User: The target is a metallophosphoesterase from unclassified Theionarchaea, possibly a single domain of it: MDVVISDLHIGHPDSTFSSSGAEDIFKHFVQEIEEIDSVGKLILLGDVFDFWIENLSIVLKRWSLFLEKVGEITDEVIYVPGNHDHHFLVSCKEMENAKKLEVGAVPDYSFRDLLKYEYPKRDSDFIEMKLLTGVLPGLQDVHIQLFYPEYSYEWKKKEIILRHGHYLDSGLFRLMPWLFEFLGGKIKSEKDFEAVNTPIYEHLYWTGKIEEIRTFYRILYKLYKTAEWCYKKDKHRDLKTRKKDIERFFATFKRDRPDILVLGHTHVADRKILGDMEILNSGCWVRESGIDHSNTYLTIGDDLKIRKVGGGVIFDTSSTI

The starting design is a 63-residue minibinder: MRSIAELSDEELRKAFRHILKFAEEESGPDGFEFTHFIYVQSGNLKKVEDIFFEVYEEFVKSR

Structure prediction before any mutation:
Amino acid sequence: MDVVISDLHIGHPDSTFSSSGAEDIFKHFVQEIEEIDSVGKLILLGDVFDFWIENLSIVLKRWSLFLEKVGEITDEVIYVPGNHDHHFLVSCKEMENAKKLEVGAVPDYSFRDLLKYEYPKRDSDFIEMKLLTGVLPGLQDVHIQLFYPEYSYEWKKKEIILRHGHYLDSGLFRLMPWLFEFLGGKIKSEKDFEAVNTPIYEHLYWTGKIEEIRTFYRILYKLYKTAEWCYKKDKHRDLKTRKKDIERFFATFKRDRPDILVLGHTHVADRKILGDMEILNSGCWVRESGIDHSNTYLTIGDDLKIRKVGGGVIFDTSSTI
Amino acid sequence: MRSIAELSDEELRKAFRHILKFAEEESGPDGFEFTHFIYVQSGNLKKVEDIFFEVYEEFVKSR
Repeated sequence: MDVVISDLHIGHPDSTFSSSGAEDIFKHFVQEIEEIDSVGKLILLGDVFDFWIENLSIVLKRWSLFLEKVGEITDEVIYVPGNHDHHFLVSCKEMENAKKLEVGAVPDYSFRDLLKYEYPKRDSDFIEMKLLTGVLPGLQDVHIQLFYPEYSYEWKKKEIILRHGHYLDSGLFRLMPWLFEFLGGKIKSEKDFEAVNTPIYEHLYWTGKIEEIRTFYRILYKLYKTAEWCYKKDKHRDLKTRKKDIERFFATFKRDRPDILVLGHTHVADRKILGDMEILNSGCWVRESGIDHSNTYLTIGDDLKIRKVGGGVIFDTSSTI
Repeated sequence: MRSIAELSDEELRKAFRHILKFAEEESGPDGFEFTHFIYVQSGNLKKVEDIFFEVYEEFVKSR
């Protein structure tokens, strides 16, 4: 049985892992999955860490005991970075660059000139993630493979694609193409999104100022009557609300739809059908108002089930959107 | 493709007008990320900030 979790946001004050009940919730999670079946792969589907709030050294010092418990679940981990933990992709690529320099080779990849640079192909099958296993004794026997922006495999003769889902956003499909054309370029592939997004994500990581930046723009917009609407959060983050963004993604990049698409990012555990494609969202491990379920996970065994720690199966069937 | 630092003052105004219109239409925080991207990628933060607030004032008055 494979298990999918996402949006743990380790380092964020609203994370389950920042709560007084964290150890008990995680212990129940491990007990629940052991009672269901043996775990093959644990798939970490992005935003595992919140590097926009906390840096890696603080995360390792505070949450190392929880991170090491991953080795009690399985020895095979798939890691697909999201937007908040994107820094791990950058760190793994810079380790590869450092290894090339040690043997007198010139690295062919740079994040600094992303608007002018041919974006690295997504088709790297995996990157060995030694950043965590090297410093955490409980992970030394765990094989962690990093994939980005997606991981795919065959399950019961069906294709499953797992993505964090941060590239299925209306800003990326309306504003980004305009900006690229304005600068004399064109969006040709997902790597063009990475060229814009990587500098933003790295700046948020380096500064740790995401809340100050959001507060500044919130205050700015509130000073003017017509801008107040910019900060009314849409509470409809379910897959039905995201239908158009999902359709635009496949059309824009001329991609064939898989049989099954697994997403995170929106924090809303959900299960829907779009044409012939089944779409699941693994939810989150944060306490957030307007979210019905937290501490959720997907099991990929004899069937697909979205479950809640201490709450059983929460989605058995999909509705069409 | 040009860099943000290569934009003229009028090109920066045009970009900020488009971002503000997008933020109004989409009702969300997504617009601030692209405004922040322009700030980070520019070679002159004070000039960019002054241009942004000038455009913002114009935008609000037209509403």

Where does it sit?

Model: Its three helices lie against a mostly helical, largely hydrophobic surface. One stretch of the target presents Leu175, Trp178, Phe182 and Leu183, with Asp169 and Arg174 adding charge. Another runs from Ile200 and His203 through Ile213, Phe216, Tyr217 and Leu220 to Tyr224 and Trp229. All structures and binding effects here are computed predictions, not laboratory measurements.

User: Assume Thr35→Ile is introduced into the binder. Is binding predicted to drop?

Model: No, it is predicted to stay about level, so the starting design remains the current lead. Thr35, in helix 2, rests against the target's Tyr217. Isoleucine keeps the branching and drops the hydroxyl, but the variant cannot be placed reliably, so its contacts are unknown.

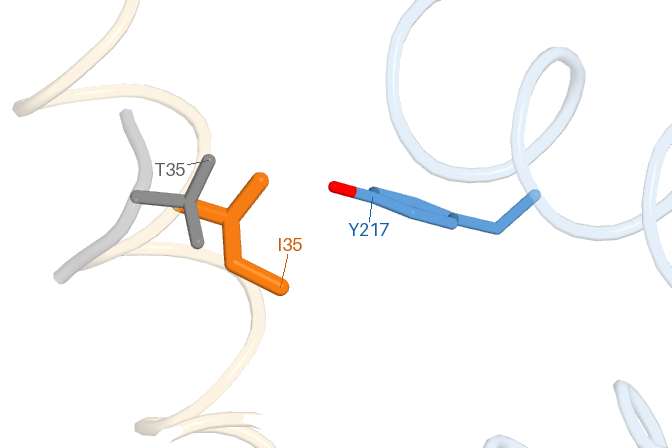
Thr35→Ile beside Tyr217, with the old side chain gray, the new one orange and the target's residues blue. Only one of the repeated predictions is pictured each time, with dashes for its possible hydrogen bonds; the description keeps to bonds found in a majority of the models.

User: What is your verdict on Met1→Tyr: a help, a hindrance or neither?

Model: A predicted hindrance, so methionine stays. At the binder's N-terminus it nestles among the target's Phe180, Leu183 and Gly185. A rigid ring may fit there less easily than a flexible chain, though there is no dependable pose to confirm that.

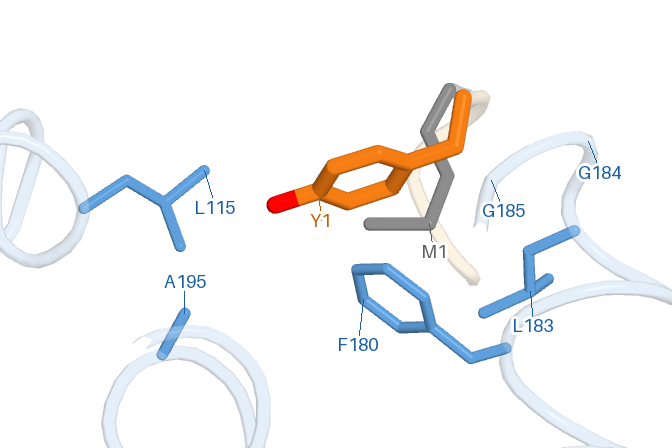
Met1→Tyr with target residues including Phe180, Leu183 and Gly185.

User: Does Phe34→Val do anything to binding at all?

Model: Yes, it strengthens predicted binding and becomes the current lead. In helix 2, Phe34 touches the target's Gly171, Leu172, Leu175 and Met176. Valine keeps the last two and adds Leu179. The binder shifts, bringing its His36 against the target's Ile200, while its Glu25 loses a salt bridge to Arg174 and its Thr35 leaves Tyr217. The smaller hydrophobic side chain may let the helix settle better.

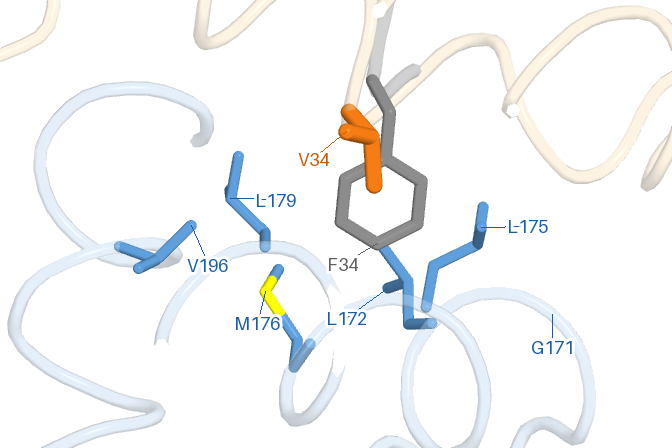
Phe34→Val with target residues including Leu175, Met176 and Leu179.

User: Suppose the next round brings Phe22→Tyr/Tyr56→Pro. Is binding expected to fall?

Model: Yes, it is expected to fall steeply, and both are discarded. The binder's Phe22 lies against the target's Gly171, Arg174 and Leu175, and its Tyr56 touches Leu220 and hydrogen-bonds to that residue's backbone. Proline removes the bonding group and may distort helix 3, but no reliable pose emerges, and neither substitution can be blamed alone.

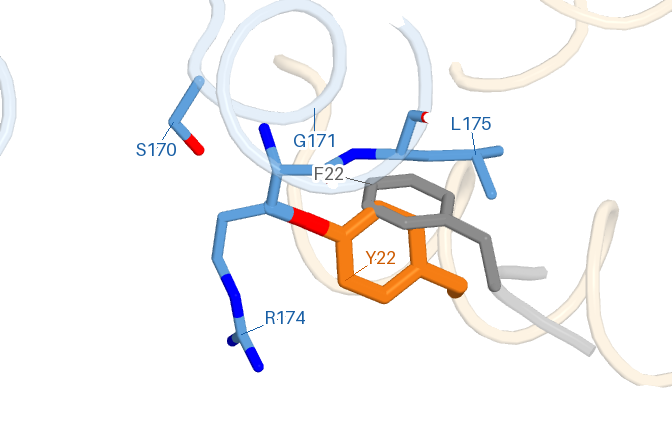
Phe22→Tyr near the target's Ser170, Gly171, Arg174 and Leu175.

User: Is Arg2→Gln/Phe53→Asn a help, a hindrance or neither?

Model: Neither, by prediction, and the current lead stands. The binder's Gln2 keeps the hydrogen bond to the target's Leu183, understandably, since it joins the two backbones. In helix 3, position 53 trades contact with the target's Phe216 for a hydrogen bond to Lys222. The pose shifts, and new contacts with the target's Ile219, Leu220 and Leu223 may offset the losses.

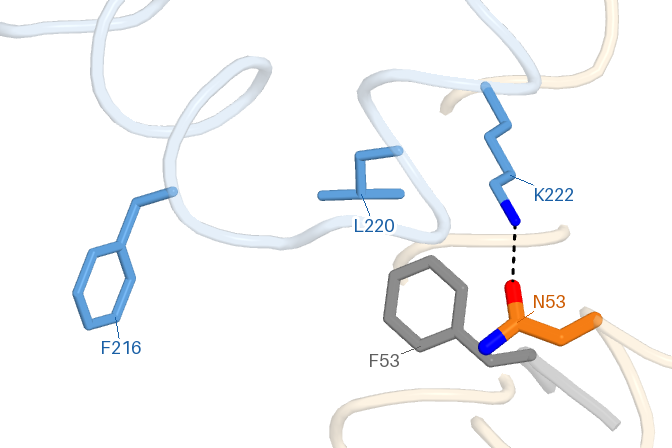
Phe53→Asn with the target's Phe216, Leu220 and Lys222.

User: Does Phe37→Gln affect binding?

Model: Yes, it weakens modelled binding and is dropped. Phe37 reaches from helix 2 to the target's Leu179, Val196 and Ile200. Glutamine keeps only Ile200 of these and hydrogen-bonds to Asn197, which apparently does not repay the lost hydrophobic burial.

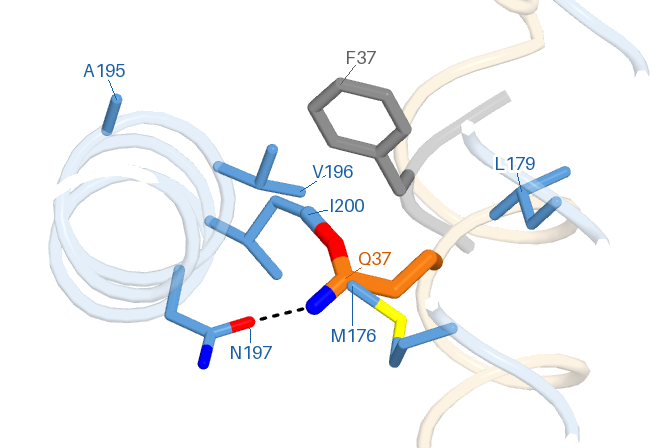
Phe37→Gln with target residues including Leu179, Val196, Asn197 and Ile200.

User: Assume Gln41→Val/Phe52→Trp. Does predicted binding drop?

Model: Yes, it is predicted to drop, so neither is kept. The binder's Gln41 only grazes the target's Pro199, as its Phe52 does Leu220. With the variant's placement uncertain, these faint contacts do not explain the loss.

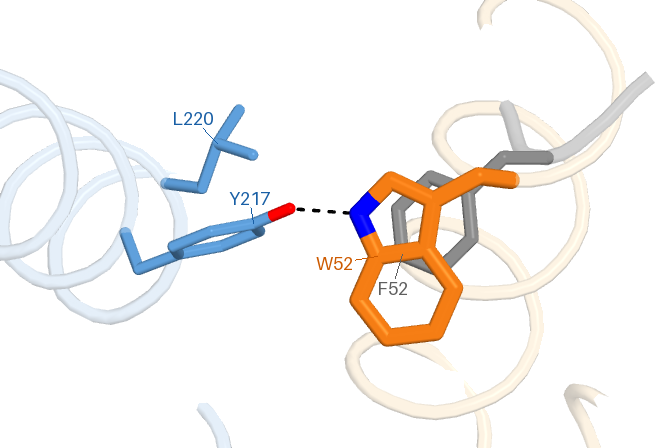
Phe52→Trp beside the target's Tyr217 and Leu220.

User: Your verdict on Pro29→Arg/His36→Phe: help, hindrance or neither?

Model: A predicted help, and both enter the current lead. Within helix 2, His36 touches the target's Ile200, His203 and Ile213, hydrogen-bonding to His203. In a shifted pose, Phe36 sits among Leu204, Ile213, Tyr217 and Leu220, which suit a nonpolar ring. Pro29 hardly reaches the target's Tyr221, while Arg29 lands near the like-charged Arg237. The binder also gains contacts with the target's Tyr224 and a hydrogen bond to Gly171's backbone. The ring's burial is a plausible reason, but this round does not separate the substitutions.

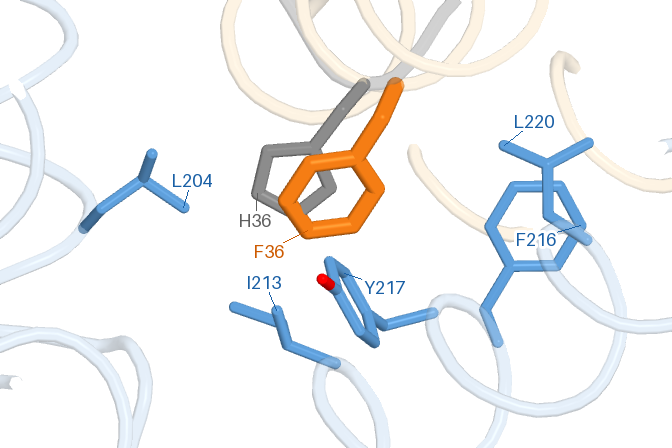
His36→Phe with the target's Leu204, Ile213, Phe216, Tyr217 and Leu220, the old binder laid onto the new pose.

User: Does Glu49→Asp make any difference?

Model: Yes, it weakens predicted binding, so glutamate stays. Glu49, in helix 3, leans on the target's Phe216, whereas the shorter aspartate forms a salt bridge with Arg218. The binder moves, and its Leu20, Ala23 and Phe32 all leave the target's Tyr224, which may cost more than the bridge returns.

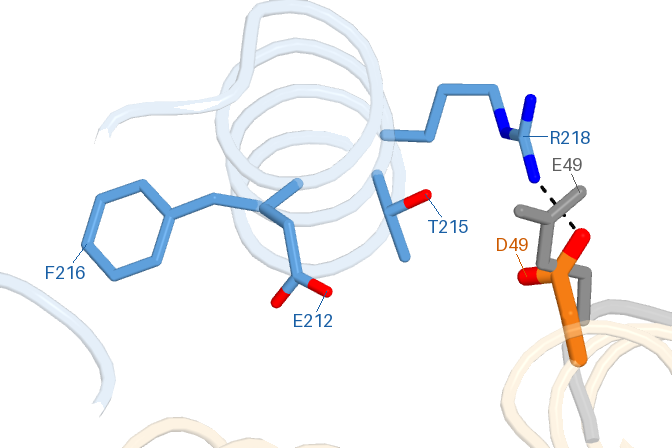
Glu49→Asp with the target's Glu212, Thr215, Phe216 and Arg218.

User: If Ala15→Lys/Ala23→Lys goes in, is binding predicted to fall?

Model: Yes, the predicted fall is large, and both alanines stay. In helix 1, Ala15 meets the target's Trp178 and Phe182, and Ala23 meets Tyr224. Long, charged side chains may crowd these aromatic surfaces, but the variant has no trustworthy pose, and either lysine could be responsible.

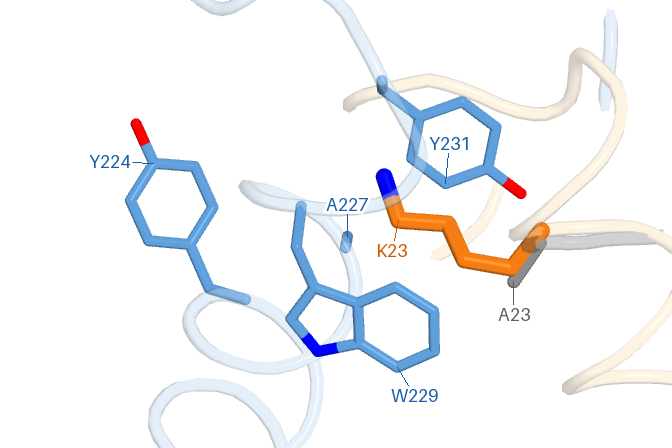
Ala23→Lys near the target's Tyr224, Ala227, Trp229 and Tyr231.

User: Would Ile19→Thr/Leu45→Tyr help, hinder or do neither?

Model: It is predicted to help, and the pair joins the current lead. Thr19, in helix 1, keeps isoleucine's contact with the target's Leu175. Tyr45, in helix 3, keeps leucine's contact with the target's Ile213 and adds a hydrogen bond to His203. The binder also gives up some contact with Phe182 and Tyr224, while its Ala23 reaches the target's Trp229 and backbone hydrogen bonds form with Tyr231. Each substitution's share is unresolved.

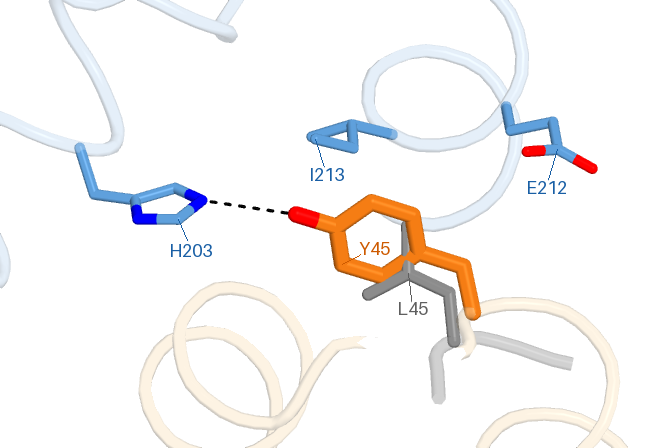
Leu45→Tyr with the target's His203, Glu212 and Ile213.

User: Does Phe22→Pro do anything to binding?

Model: Yes, computed binding weakens, so phenylalanine is retained. Its ring covers the target's Arg174 and Leu175, while proline finds no lasting contact. Lacking a backbone amide hydrogen, proline probably also disturbs helix 1: the pose shifts, and the binder's Thr19 and Ala23 lose their hold on the target's Leu175, Trp229 and Tyr231.

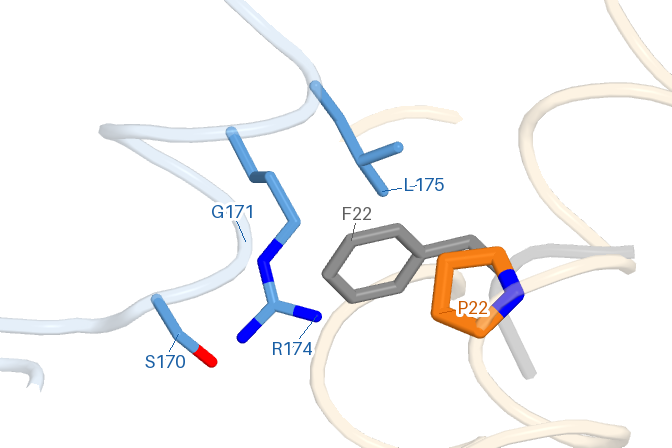
Phe22→Pro near the target's Ser170, Gly171, Arg174 and Leu175.

User: Assume Gln41→Met is made. Is binding predicted to drop?

Model: No, it is predicted to rise, making this the current lead. Gln41, in helix 2, by now touches the target's Ile200 and His203. Methionine keeps both and adds Pro199, and a nonpolar chain of similar reach probably suits that patch better. Elsewhere, the backbones of the binder's Gly28 and Arg29 gain hydrogen bonds to the target's Asp234, while its Arg2 and Gly28 lose bonds to Phe182 and Tyr231, respectively.

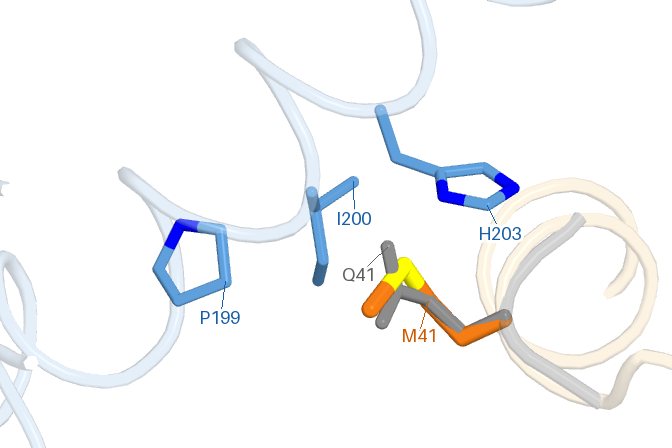
Gln41→Met with the target's Pro199, Ile200 and His203.

User: How do you judge Tyr45→Lys/Phe53→Leu: help, hindrance or neither?

Model: Neither, really, in the prediction, so the current lead is unchanged. The binder's Lys45 loses the hydrogen bond to the target's His203, but keeps Ile213 and meets Glu212. Phe53 contacts the target's Phe216 and Ile219, whereas leucine only brushes Ile219 and Leu223. A new hydrogen bond from the binder's Tyr39 to Glu212's backbone may compensate.

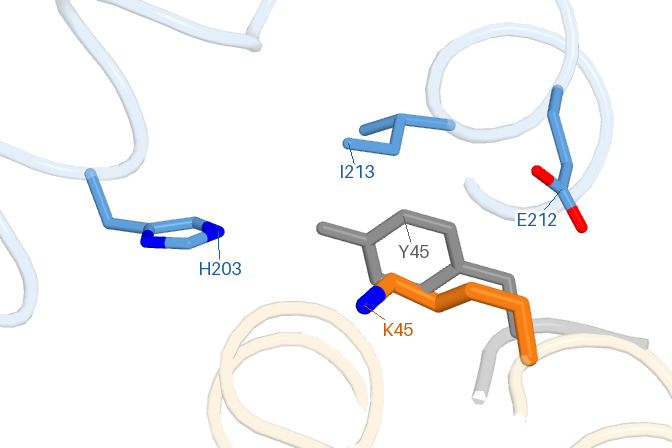
Tyr45→Lys with the target's His203, Glu212 and Ile213.

User: Does Phe36→Asn change binding at all?

Model: Yes, it weakens predicted binding and is not kept. Asparagine still touches the target's Tyr217 and Leu220 but loses Leu204 and Ile213, as do the binder's Phe37 and Tyr39, respectively. This single substitution supports the inference that the pocket prefers a large nonpolar ring.

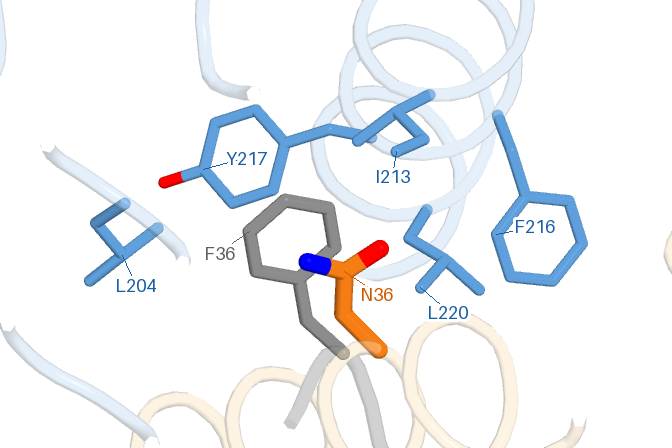
Phe36→Asn among the target's Leu204, Ile213, Phe216, Tyr217 and Leu220.

User: Suppose Ile4→Asn/Glu24→Gln is introduced. Is binding expected to drop?

Model: Yes, it is expected to drop sharply, and the pair is discarded. Ile4, in the binder's opening loop, touches the target's Leu183, and Glu24, in helix 1, lies against the target's Trp229. Losing a hydrophobic anchor could matter, as could losing the charge, but without a credible pose the cause stays open.

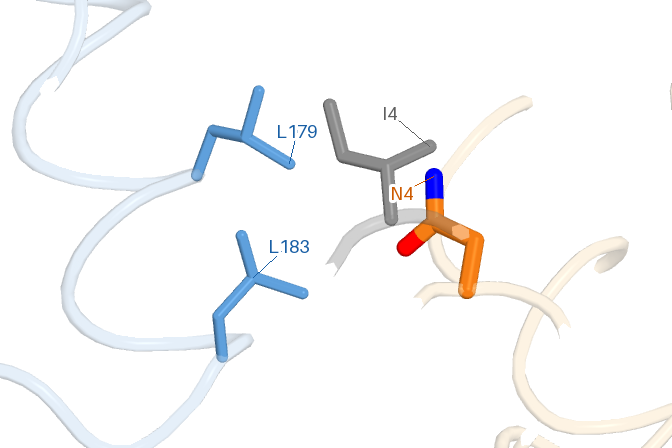
Ile4→Asn near the target's Leu179 and Leu183, the variant laid onto the earlier design's pose.

User: Which design comes out best overall?

Model: The one carrying Ile19→Thr/Pro29→Arg/Phe34→Val/His36→Phe/Gln41→Met/Leu45→Tyr. Its interface is confidently modelled, and it is predicted to bind far better than the start: MRSIAELSDEELRKAFRHTLKFAEEESGRDGFEVTFFIYVMSGNYKKVEDIFFEVYEEFVKSR

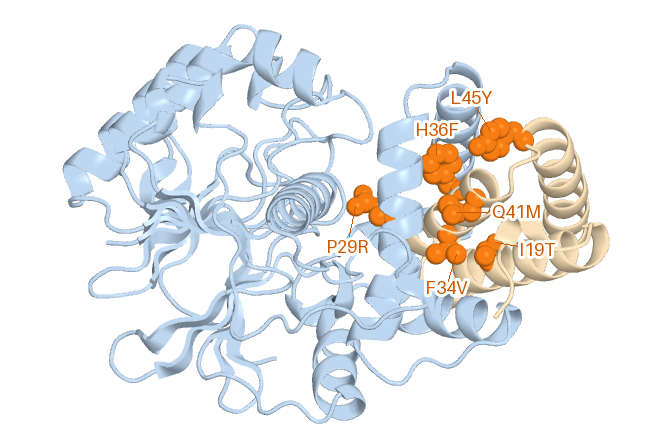
The whole final complex, with the target pale blue, the binder pale orange and the side chains that differ from the start as orange spheres.

User: What does this target want from a binder?

Model: The predictions favor a hydrophobic face on helix 2, sized to each patch. That means a small valine at 34 against the target's Leu175 and Met176, phenylalanines at 36 and 37 around Ile200, Leu204 and Ile213, and methionine at 41 beside Pro199. Each has support from a single substitution.

Around that core, they favor keeping the binder's Met1 by the target's Leu183, its Phe22 over Arg174 and Leu175, and its Glu49 against Phe216. Support for the binder's Ile4, Ala15, Thr19, Ala23, Tyr45 and Tyr56 is less direct, coming from paired substitutions, and positions 45 and 53 appear to tolerate some variety.

They disfavor polar amides at 36 and 37, proline at 22, and possibly proline at 56 or lysine in place of the interface alanines. A new hydrogen bond or salt bridge is no guarantee: at binder positions 37 and 49, each comes with lost hydrophobic contact and weaker predicted binding.